The target is the type IV pilus assembly protein PilZ from Desulfovibrionaceae: MTGNKRKSTRVDAGFEAYVTVGDVVIPVATKNISLKGALLEGCDDCLVGTKAELHIPLSPAVRIVTEGEILRAANNETAMIFSEMDELSFTFLHRLVQLNTKDPDAVNEELMEIFEKL

The starting design is a 78-residue minibinder: SEEEEEEEDWLDEIDSDEEAQERFLRMILRYARSPDRYKESVEERLEKLLESGEIDPEEVEEILEEVDEFVEMLRAFA

Backbone model:
């Protein structure tokens, strides 16, 4: 009953999304996503250091919205680090990452490691 | 292992970036300042989704159990 092999391979963390930079809306797709950031395709004009918002629709009424910054952009791959999201967005992001990672224990270990360094 | 190595390259890049780690820590600390408010905020939003029929009551229960676990982690470090 567990479909863990197919879920990991199938996802590739490819979610349709969009990035906003000021008034500009840019359709993108995630290649990979974590609690700290995402690797995006489709953001060719995104410049390093640019402040942006990533929107990942989950349903007509629910989306993950996170503020972030472009860490690097090369070869049609753009790395964005997250800096701010509301509580529901973080809750849904945490669920999404755990469902799409091969090692969900690593996600929780990352959180615990950060808490221990406080 | 070779598949894991390819998929982890971008994660390792973000994880090794000091600013990414600091931003994530600041966000978590912001939640930890008021774990009760974290939970209340999620509950208010889920209640609206439930009223609009956008989410099932069973999924709301599952989410709130996960939120309770996260909030307990926040309290332990707050």
């Amino acid at each position: 009953m567990t479909g863990n092999k197919r879920k990991s391979t199938r996802v590739d963390a490819g979610f349709e999304a969009y990035v906003t930079v000021g008034d500009v809306v840019i359709p993108v797709a995630t290649k990979n996503i974590s609690l700290k950031g995402a690797l995006l395709e489709g953001c060719d004009d995104c410049l390093v250091g640019t402040k942006a918002e990533l929107h990942i629709p989950l349903s007509p009424a629910v989306r993950i919205v996170t503020e972030g910054e472009i860490l690097r952009a090369a070869n049609n791959e753009t790395a964005m680090i997250f800096s701010e999201m509301d509580e529901l967005s973080f809750t849904f992001l945490h669920r999404l990452v755990q469902l799409n990672t091969k090692d969900p224990d690593a996600v929780n270990e990352e959180l615990m490691e950060i808490f221990e360094k406080l | 292992s070779e598949e894991e190595e390819e998929e982890e390259d971008w994660l390792d890049e973000i994880d090794s970036d000091e600013e990414a780690q600091e931003r994530f820590l600041r966000m978590i600390l912001r939640y930890a300042r008021s774990p009760d408010r974290y939970k209340e905020s999620v509950e208010e939003r889920l209640e609206k989704l439930l009223e609009s029929g956008e989410i099932d009551p069973e999924e709301v229960e599952e989410i709130l159990e996960e939120v309770d676990e996260f909030v307990e982690m926040l309290r332990a470090f707050a």

The binder's first helix lies across the target's Ile81 to Met85 and reaches Ile114 and Leu118. Its second meets Glu87 and Leu88, and its third Phe90, Arg95 and Phe115. All structures and binding outcomes here come from computation, not experiment. Each step mutates the incumbent, the best design so far. Mutated residues are the binder's, and the residues they contact are the target's.

## Step 1: V42A, E54A, E62R, F77P

Val42 contacts Glu87 and Leu88, Glu54 meets Ala61, Glu62 grazes Arg95, and Phe77 covers Met112 and Phe115. Predicted binding deteriorates sharply versus the incumbent. Ala42 loses Glu87 and Pro77 loses Phe115; proline may also destabilize the third helix.

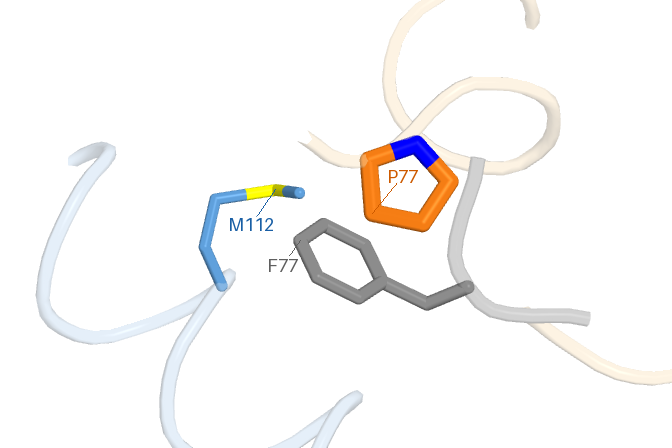
F77P beside target Met112, with the old side chain gray, the new one orange and target residues blue. Dashes in these pictures mark polar contacts in a single prediction; a bond that most other predictions lack is treated as absent in the text.

## Step 2: E62K, F77L

Again Glu62 only brushes Arg95, while Phe77 lies against Met112 and Phe115. This variant's predicted binding parallels the incumbent's, and it is not kept. Lys62 stays peripheral, and Leu77 retains Phe115, suggesting that an aromatic ring is dispensable here.

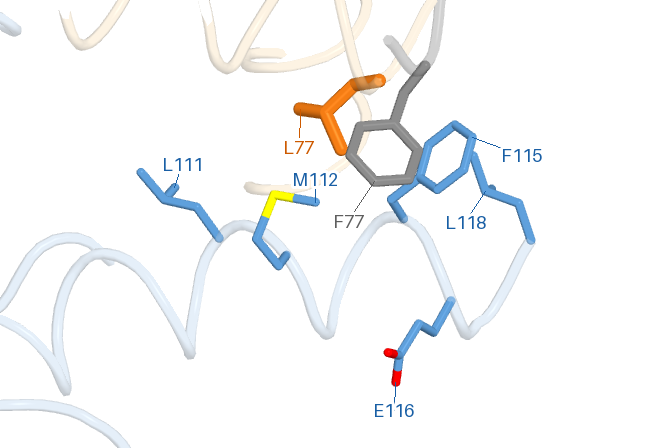
F77L with target Met112, Phe115 and Leu118.

## Step 3: E7A, I14M, I28Q, E66R

Glu7 has no steady partner, Ile14 touches Lys36, Gly37 and Ile81, Ile28 meets Phe90 and Phe115, and Glu66 pairs with Arg95. Together these mutations impair predicted binding. The pose shifts, Met14 makes little contact, and Gln28 loses Phe115 while hydrogen-bonding to the Met85 backbone. Arg66 replaces a salt bridge with like charges, another plausible cost.

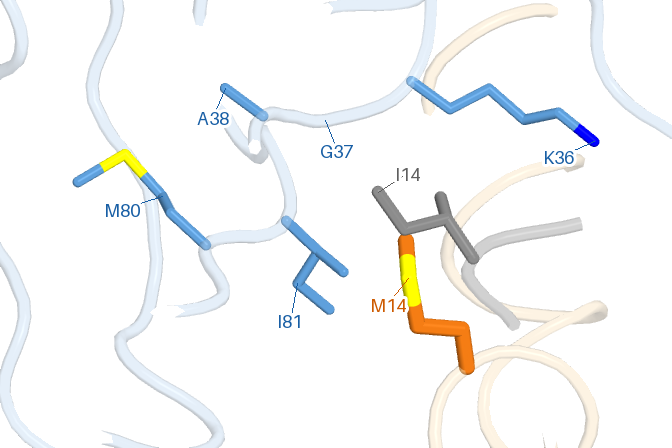
I14M with target Lys36, Gly37 and Ile81.

## Step 4: E13Y, Y31H, R45K, F77M

Glu13 forms a salt bridge with Arg72, and Arg45 with Asp86. Tyr31 touches Glu87, Phe90 and the Met85 backbone, and Phe77 contacts Met112 and Phe115. The prediction is unfavorable. In a shifted pose, Lys45 and Met77 keep their partners, but Tyr13 has none and His31 holds only Glu87, making those two the likelier liabilities.

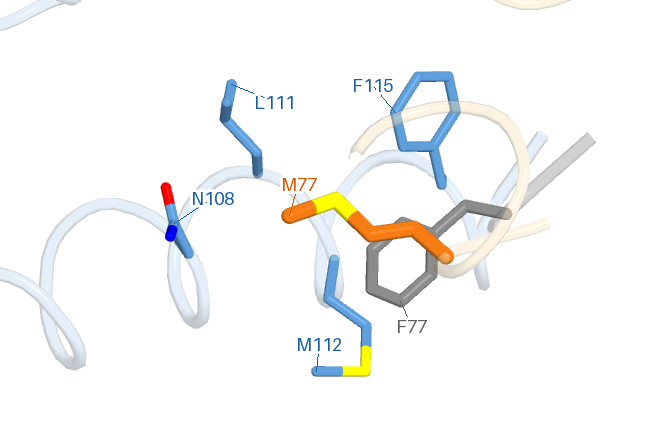
F77M with target Leu111, Met112 and Phe115.

## Step 5: F24I, Y31F, S41A, L49F

Phe24 sits among Leu35, Lys36, Phe90, Leu111 and Ile114. Tyr31 hydrogen-bonds to the Met85 backbone and Ser41 to Glu87, while Leu49 touches Ala61 and Val62. With these changes, the binder is expected to fall far behind the incumbent. Ile24 keeps only Lys36, both hydrogen bonds vanish, and Phe49 moves to Leu88. The cost may be cumulative.

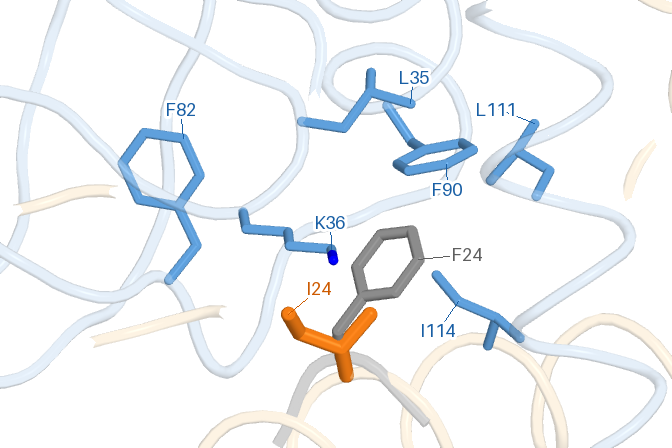
F24I with target Leu35, Lys36, Phe90, Leu111 and Ile114.

## Step 6: F24L, Y31W

Phe24 starts with the same five neighbors, and Tyr31 with Met85, Glu87 and Phe90. The binder now appears, in the model, to bind more tightly, and it becomes the incumbent. Leu24 keeps Lys36 and Ile114, and Trp31 rests against all three of the tyrosine's partners without its hydrogen bond. The broad indole may fill this patch better, though neither mutation is tested alone.

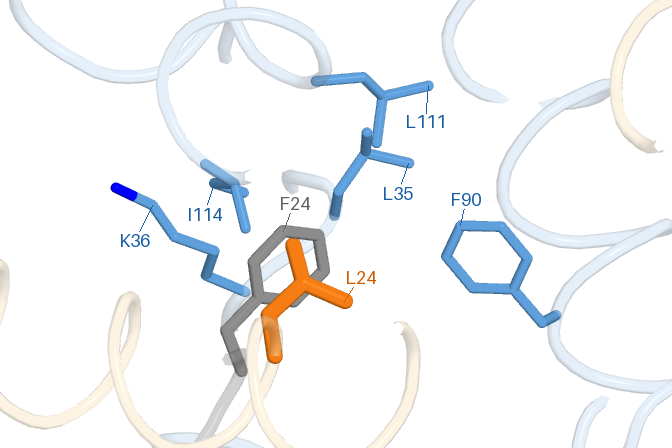
F24L with target Leu35, Lys36, Phe90, Leu111 and Ile114.

## Step 7: E7G, S16A, L25R, I63M

Glu7 lacks a partner, Ser16 skims Leu71 and Ile81, Leu25 touches Ile114 and Leu118, and Ile63 meets Phe92 and Arg95. Predicted binding improves, and all four mutations are carried forward. Gly7's backbone hydrogen-bonds to Asn32, and Arg25 keeps both hydrophobic contacts while reaching the Lys117 backbone. Ala16 and Met63 change little locally, so the new hydrogen bonds may explain the gain.

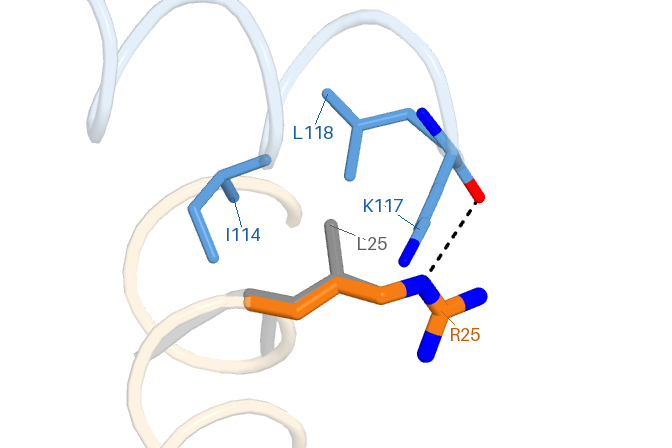
L25R with target Ile114, Lys117 and Leu118.

## Step 8: E8N, D12N, Y38K, F70Y

Glu8 grazes Arg10 and Asp12 has no steady contact. Tyr38 hydrogen-bonds to Thr91 and the Glu87 backbone, and Phe70 nestles among Phe90, Leu111 and Phe115. This variant badly underperforms the incumbent in the prediction. It cannot be placed reliably, so its contacts offer no explanation. Losing Tyr38 or putting a hydroxyl in a hydrophobic pocket could be responsible.

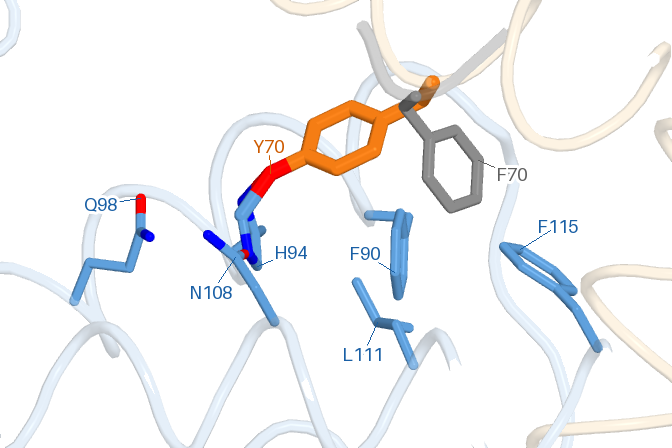
F70Y with target Phe90, Leu111 and Phe115.

## Step 9: L11V, E19M, Q21R, R25H

Leu11 touches Arg10, Glu19 touches Ile81, and Gln21 touches Ile114. Arg25 contacts Ile114, Leu118 and the Lys117 backbone. These mutations have essentially no effect on predicted binding, so the incumbent stands. Arg21 gains a salt bridge with Glu113, perhaps offsetting Val11's lost contact and His25's missing hydrogen bond.

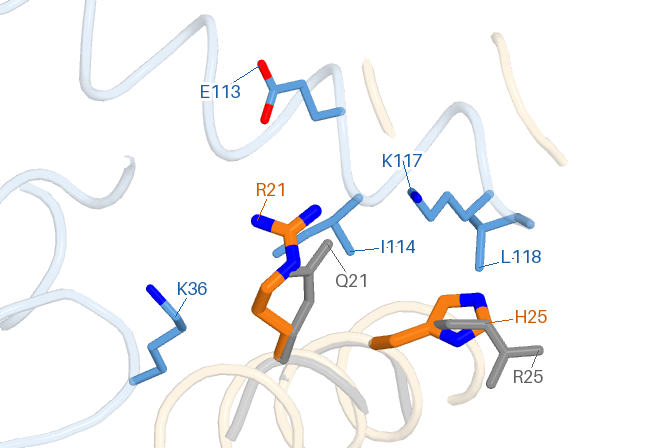
Q21R and R25H with target Glu113, Ile114, Lys117 and Leu118.

## Step 10: M27Y, S41A

Met27 runs along Phe82, Ser83, Glu84 and Met85, and Ser41 touches Glu87. The modelled effect is strongly unfavorable. Tyr27 hydrogen-bonds to the Met85 backbone but loses Phe82 and Ser83, while Ala41 still meets Glu87. A rigid ring may follow this strand less well than methionine, though S41A could contribute.

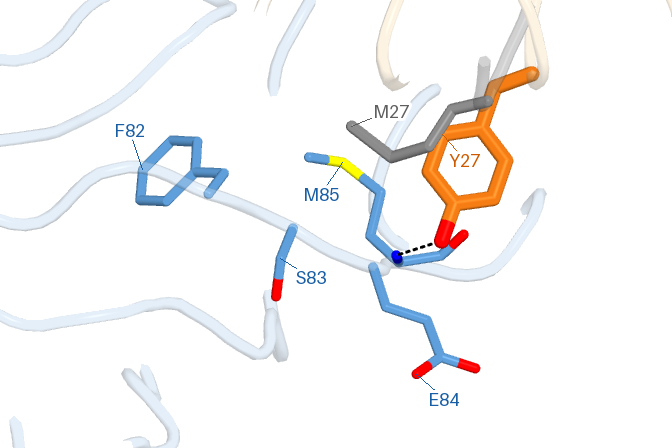
M27Y with target Phe82, Ser83, Glu84 and Met85.

## Step 11: Q21R, R23N

Gln21 touches Ile114, while Arg23 spans Ile81 to Ser83 and pairs with Glu69. So mutated, the binder is expected to track the incumbent closely, and does not replace it. Asn23 gives up the salt bridge but hydrogen-bonds to the Phe82 backbone, which may compensate. Arg21 keeps Ile114, now near the like-charged Lys36.

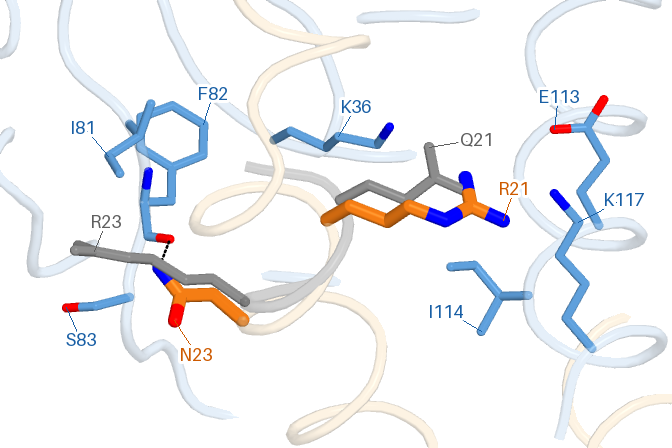
R23N and Q21R with target Lys36, Phe82, Ser83 and Ile114.

## Step 12: E5G, E62K, E66I, F70V

Glu5 has no steady contact, Glu62 and Glu66 both form salt bridges with Arg95, and Phe70 contacts Phe90, Leu111 and Phe115. The binder appears to bind far less tightly in the model. The pose shifts, both bridges disappear, and Val70 loses Leu111 and Phe115. E62K was tolerated in step 2, which points toward positions 66 and 70, although Glu62 had no bridge to lose then.

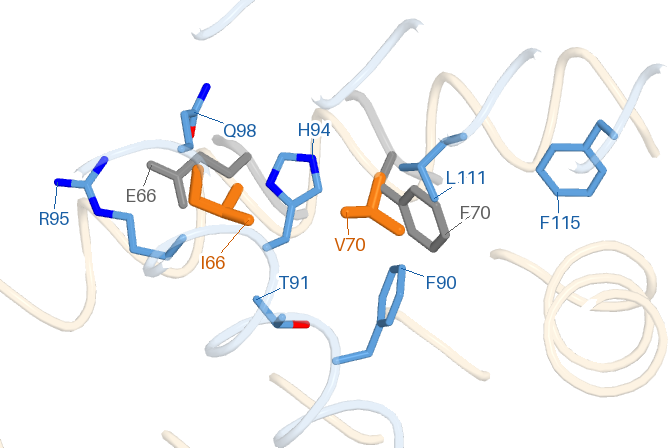
F70V and E66I with target Phe90, Thr91, Arg95, Leu111 and Phe115.

## Step 13: L11E, Y38M, E54Y, E59D

Leu11 meets Arg10, Tyr38 bonds to Glu87 and Thr91, Glu54 touches Ala61, and Glu59 pairs with Arg95. Predicted binding deteriorates greatly. Glu11 gains a salt bridge with Arg10, and Tyr54 and Asp59 keep their partners. Met38 loses both hydrogen bonds, making it the leading suspect.

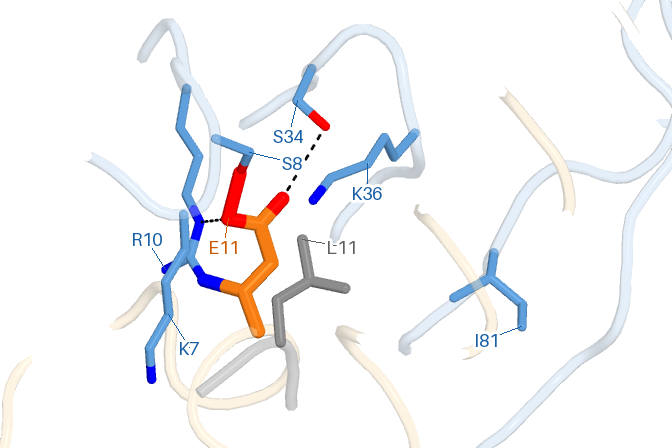
L11E with target Arg10, Ser8 and Lys36.

## Step 14: E19R, V42A

Glu19 lies against Ile81, and Val42 against Glu87, Leu88 and Thr91. The variant's computed binding underperforms the incumbent's. The pose shifts and Arg19 gains a salt bridge with Glu69, but Ala42 retains only Leu88. As in step 1, alanine may be too small for this position.

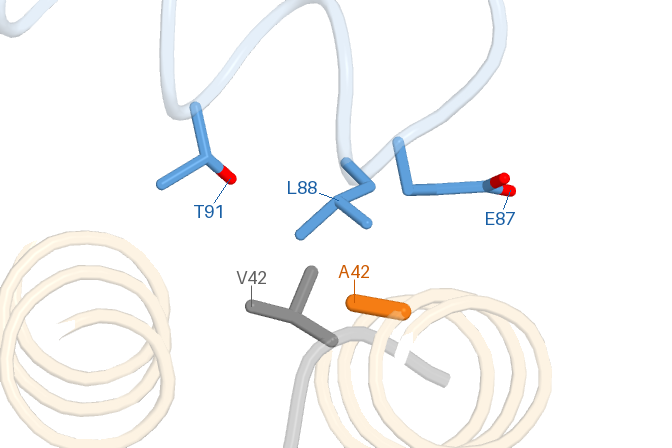
V42A with target Glu87, Leu88 and Thr91.

## Step 15: L46Q, E59Q

Leu46 contacts Leu88 and Phe92, and Glu59 pairs with Arg95. Introducing these two mutations severely impairs predicted binding. In a shifted pose, Gln46 has no steady partner and Gln59 touches Ala61 instead of Arg95. Glutamine probably supplies neither the hydrophobic surface nor the charge these sites favor.

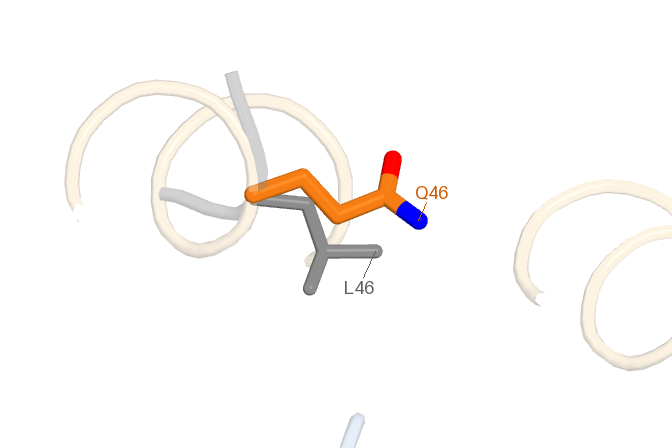
L46Q, with the old binder laid onto the new pose and no target residue close enough to draw.

## Step 16: R25L, S41T

Arg25 reaches Ile114, Leu118 and the Lys117 backbone, and Ser41 touches Glu87. The predicted effect is unfavorable. Leu25 keeps only Ile114, while Thr41 still meets Glu87. Since His25 was tolerated without the hydrogen bond, losing Leu118 may matter more, but threonine could also be at fault.

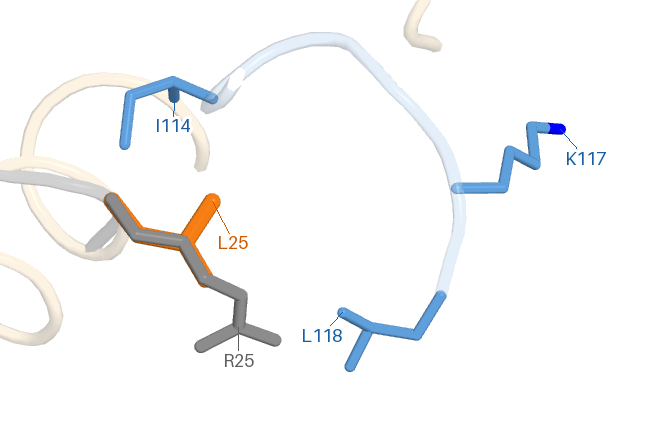
R25L with target Ile114, Lys117 and Leu118.

## Step 17: R25E, Y38A

Arg25 has those same partners, and Tyr38 hydrogen-bonds to Glu87 and Thr91. With this pair included, the binder is predicted to trail the incumbent by a wide margin. The pose shifts, Glu25 forms a salt bridge with Lys117 but loses Leu118, and Ala38 scarcely reaches Glu87. Removing the tyrosine is again a likely cause.

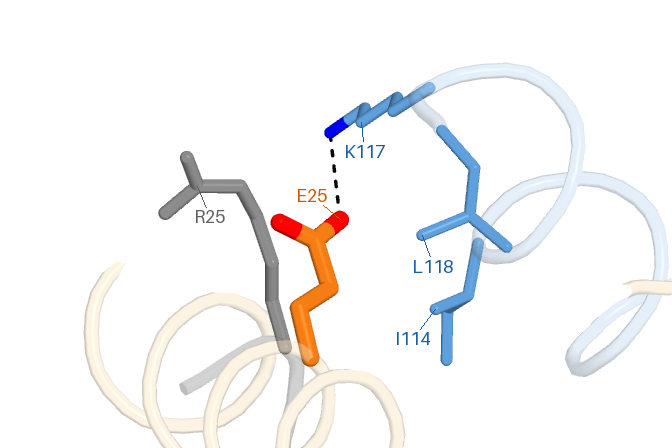
R25E with target Ile114, Lys117 and Leu118.

## The final design

The best design comes from step 7 and carries E7G, S16A, F24L, L25R, Y31W and I63M. Its interface is confidently modelled, and its predicted binding far exceeds that of the start.

Its sequence is: SEEEEEGEDWLDEIDADEEAQERLRRMILRWARSPDRYKESVEERLEKLLESGEIDPEEVEEMLEEVDEFVEMLRAFA

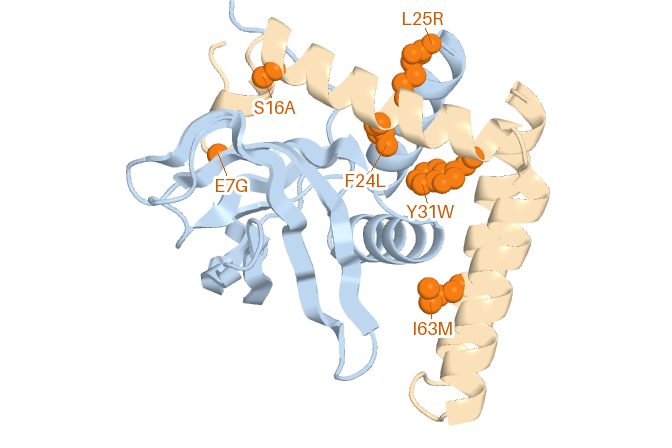
The final complex, with the target pale blue, the binder pale orange and side chains that differ from the start as orange spheres.

## What this target wants

The predictions favor a firm hold on the target's helix from Glu87 to Arg95. Binder position 38 seems to need tyrosine's reach and hydrogen bonding, as every variant replacing it fares far worse. Nearby, they favor tryptophan at 31, serine at 41, the hydrophobic Val42 and Leu46, and acidic residues at 59 and 66 facing target Arg95.

Elsewhere they favor the binder's Phe70 against target Phe90, Leu111 and Phe115, a flexible Met27 along the strand, leucine at 24, and a side chain at 25 that keeps contact with target Leu118. Binder positions 19, 21 and 23 look more forgiving, and 77 accepts leucine.

They argue against shrinking the central hydrophobic side chains, making them polar, placing proline in the third helix, or stripping the negative charge around target Arg95. New peripheral salt bridges do not rescue designs that lose central contacts. Because mutations always come in groups, each of these preferences remains an inference.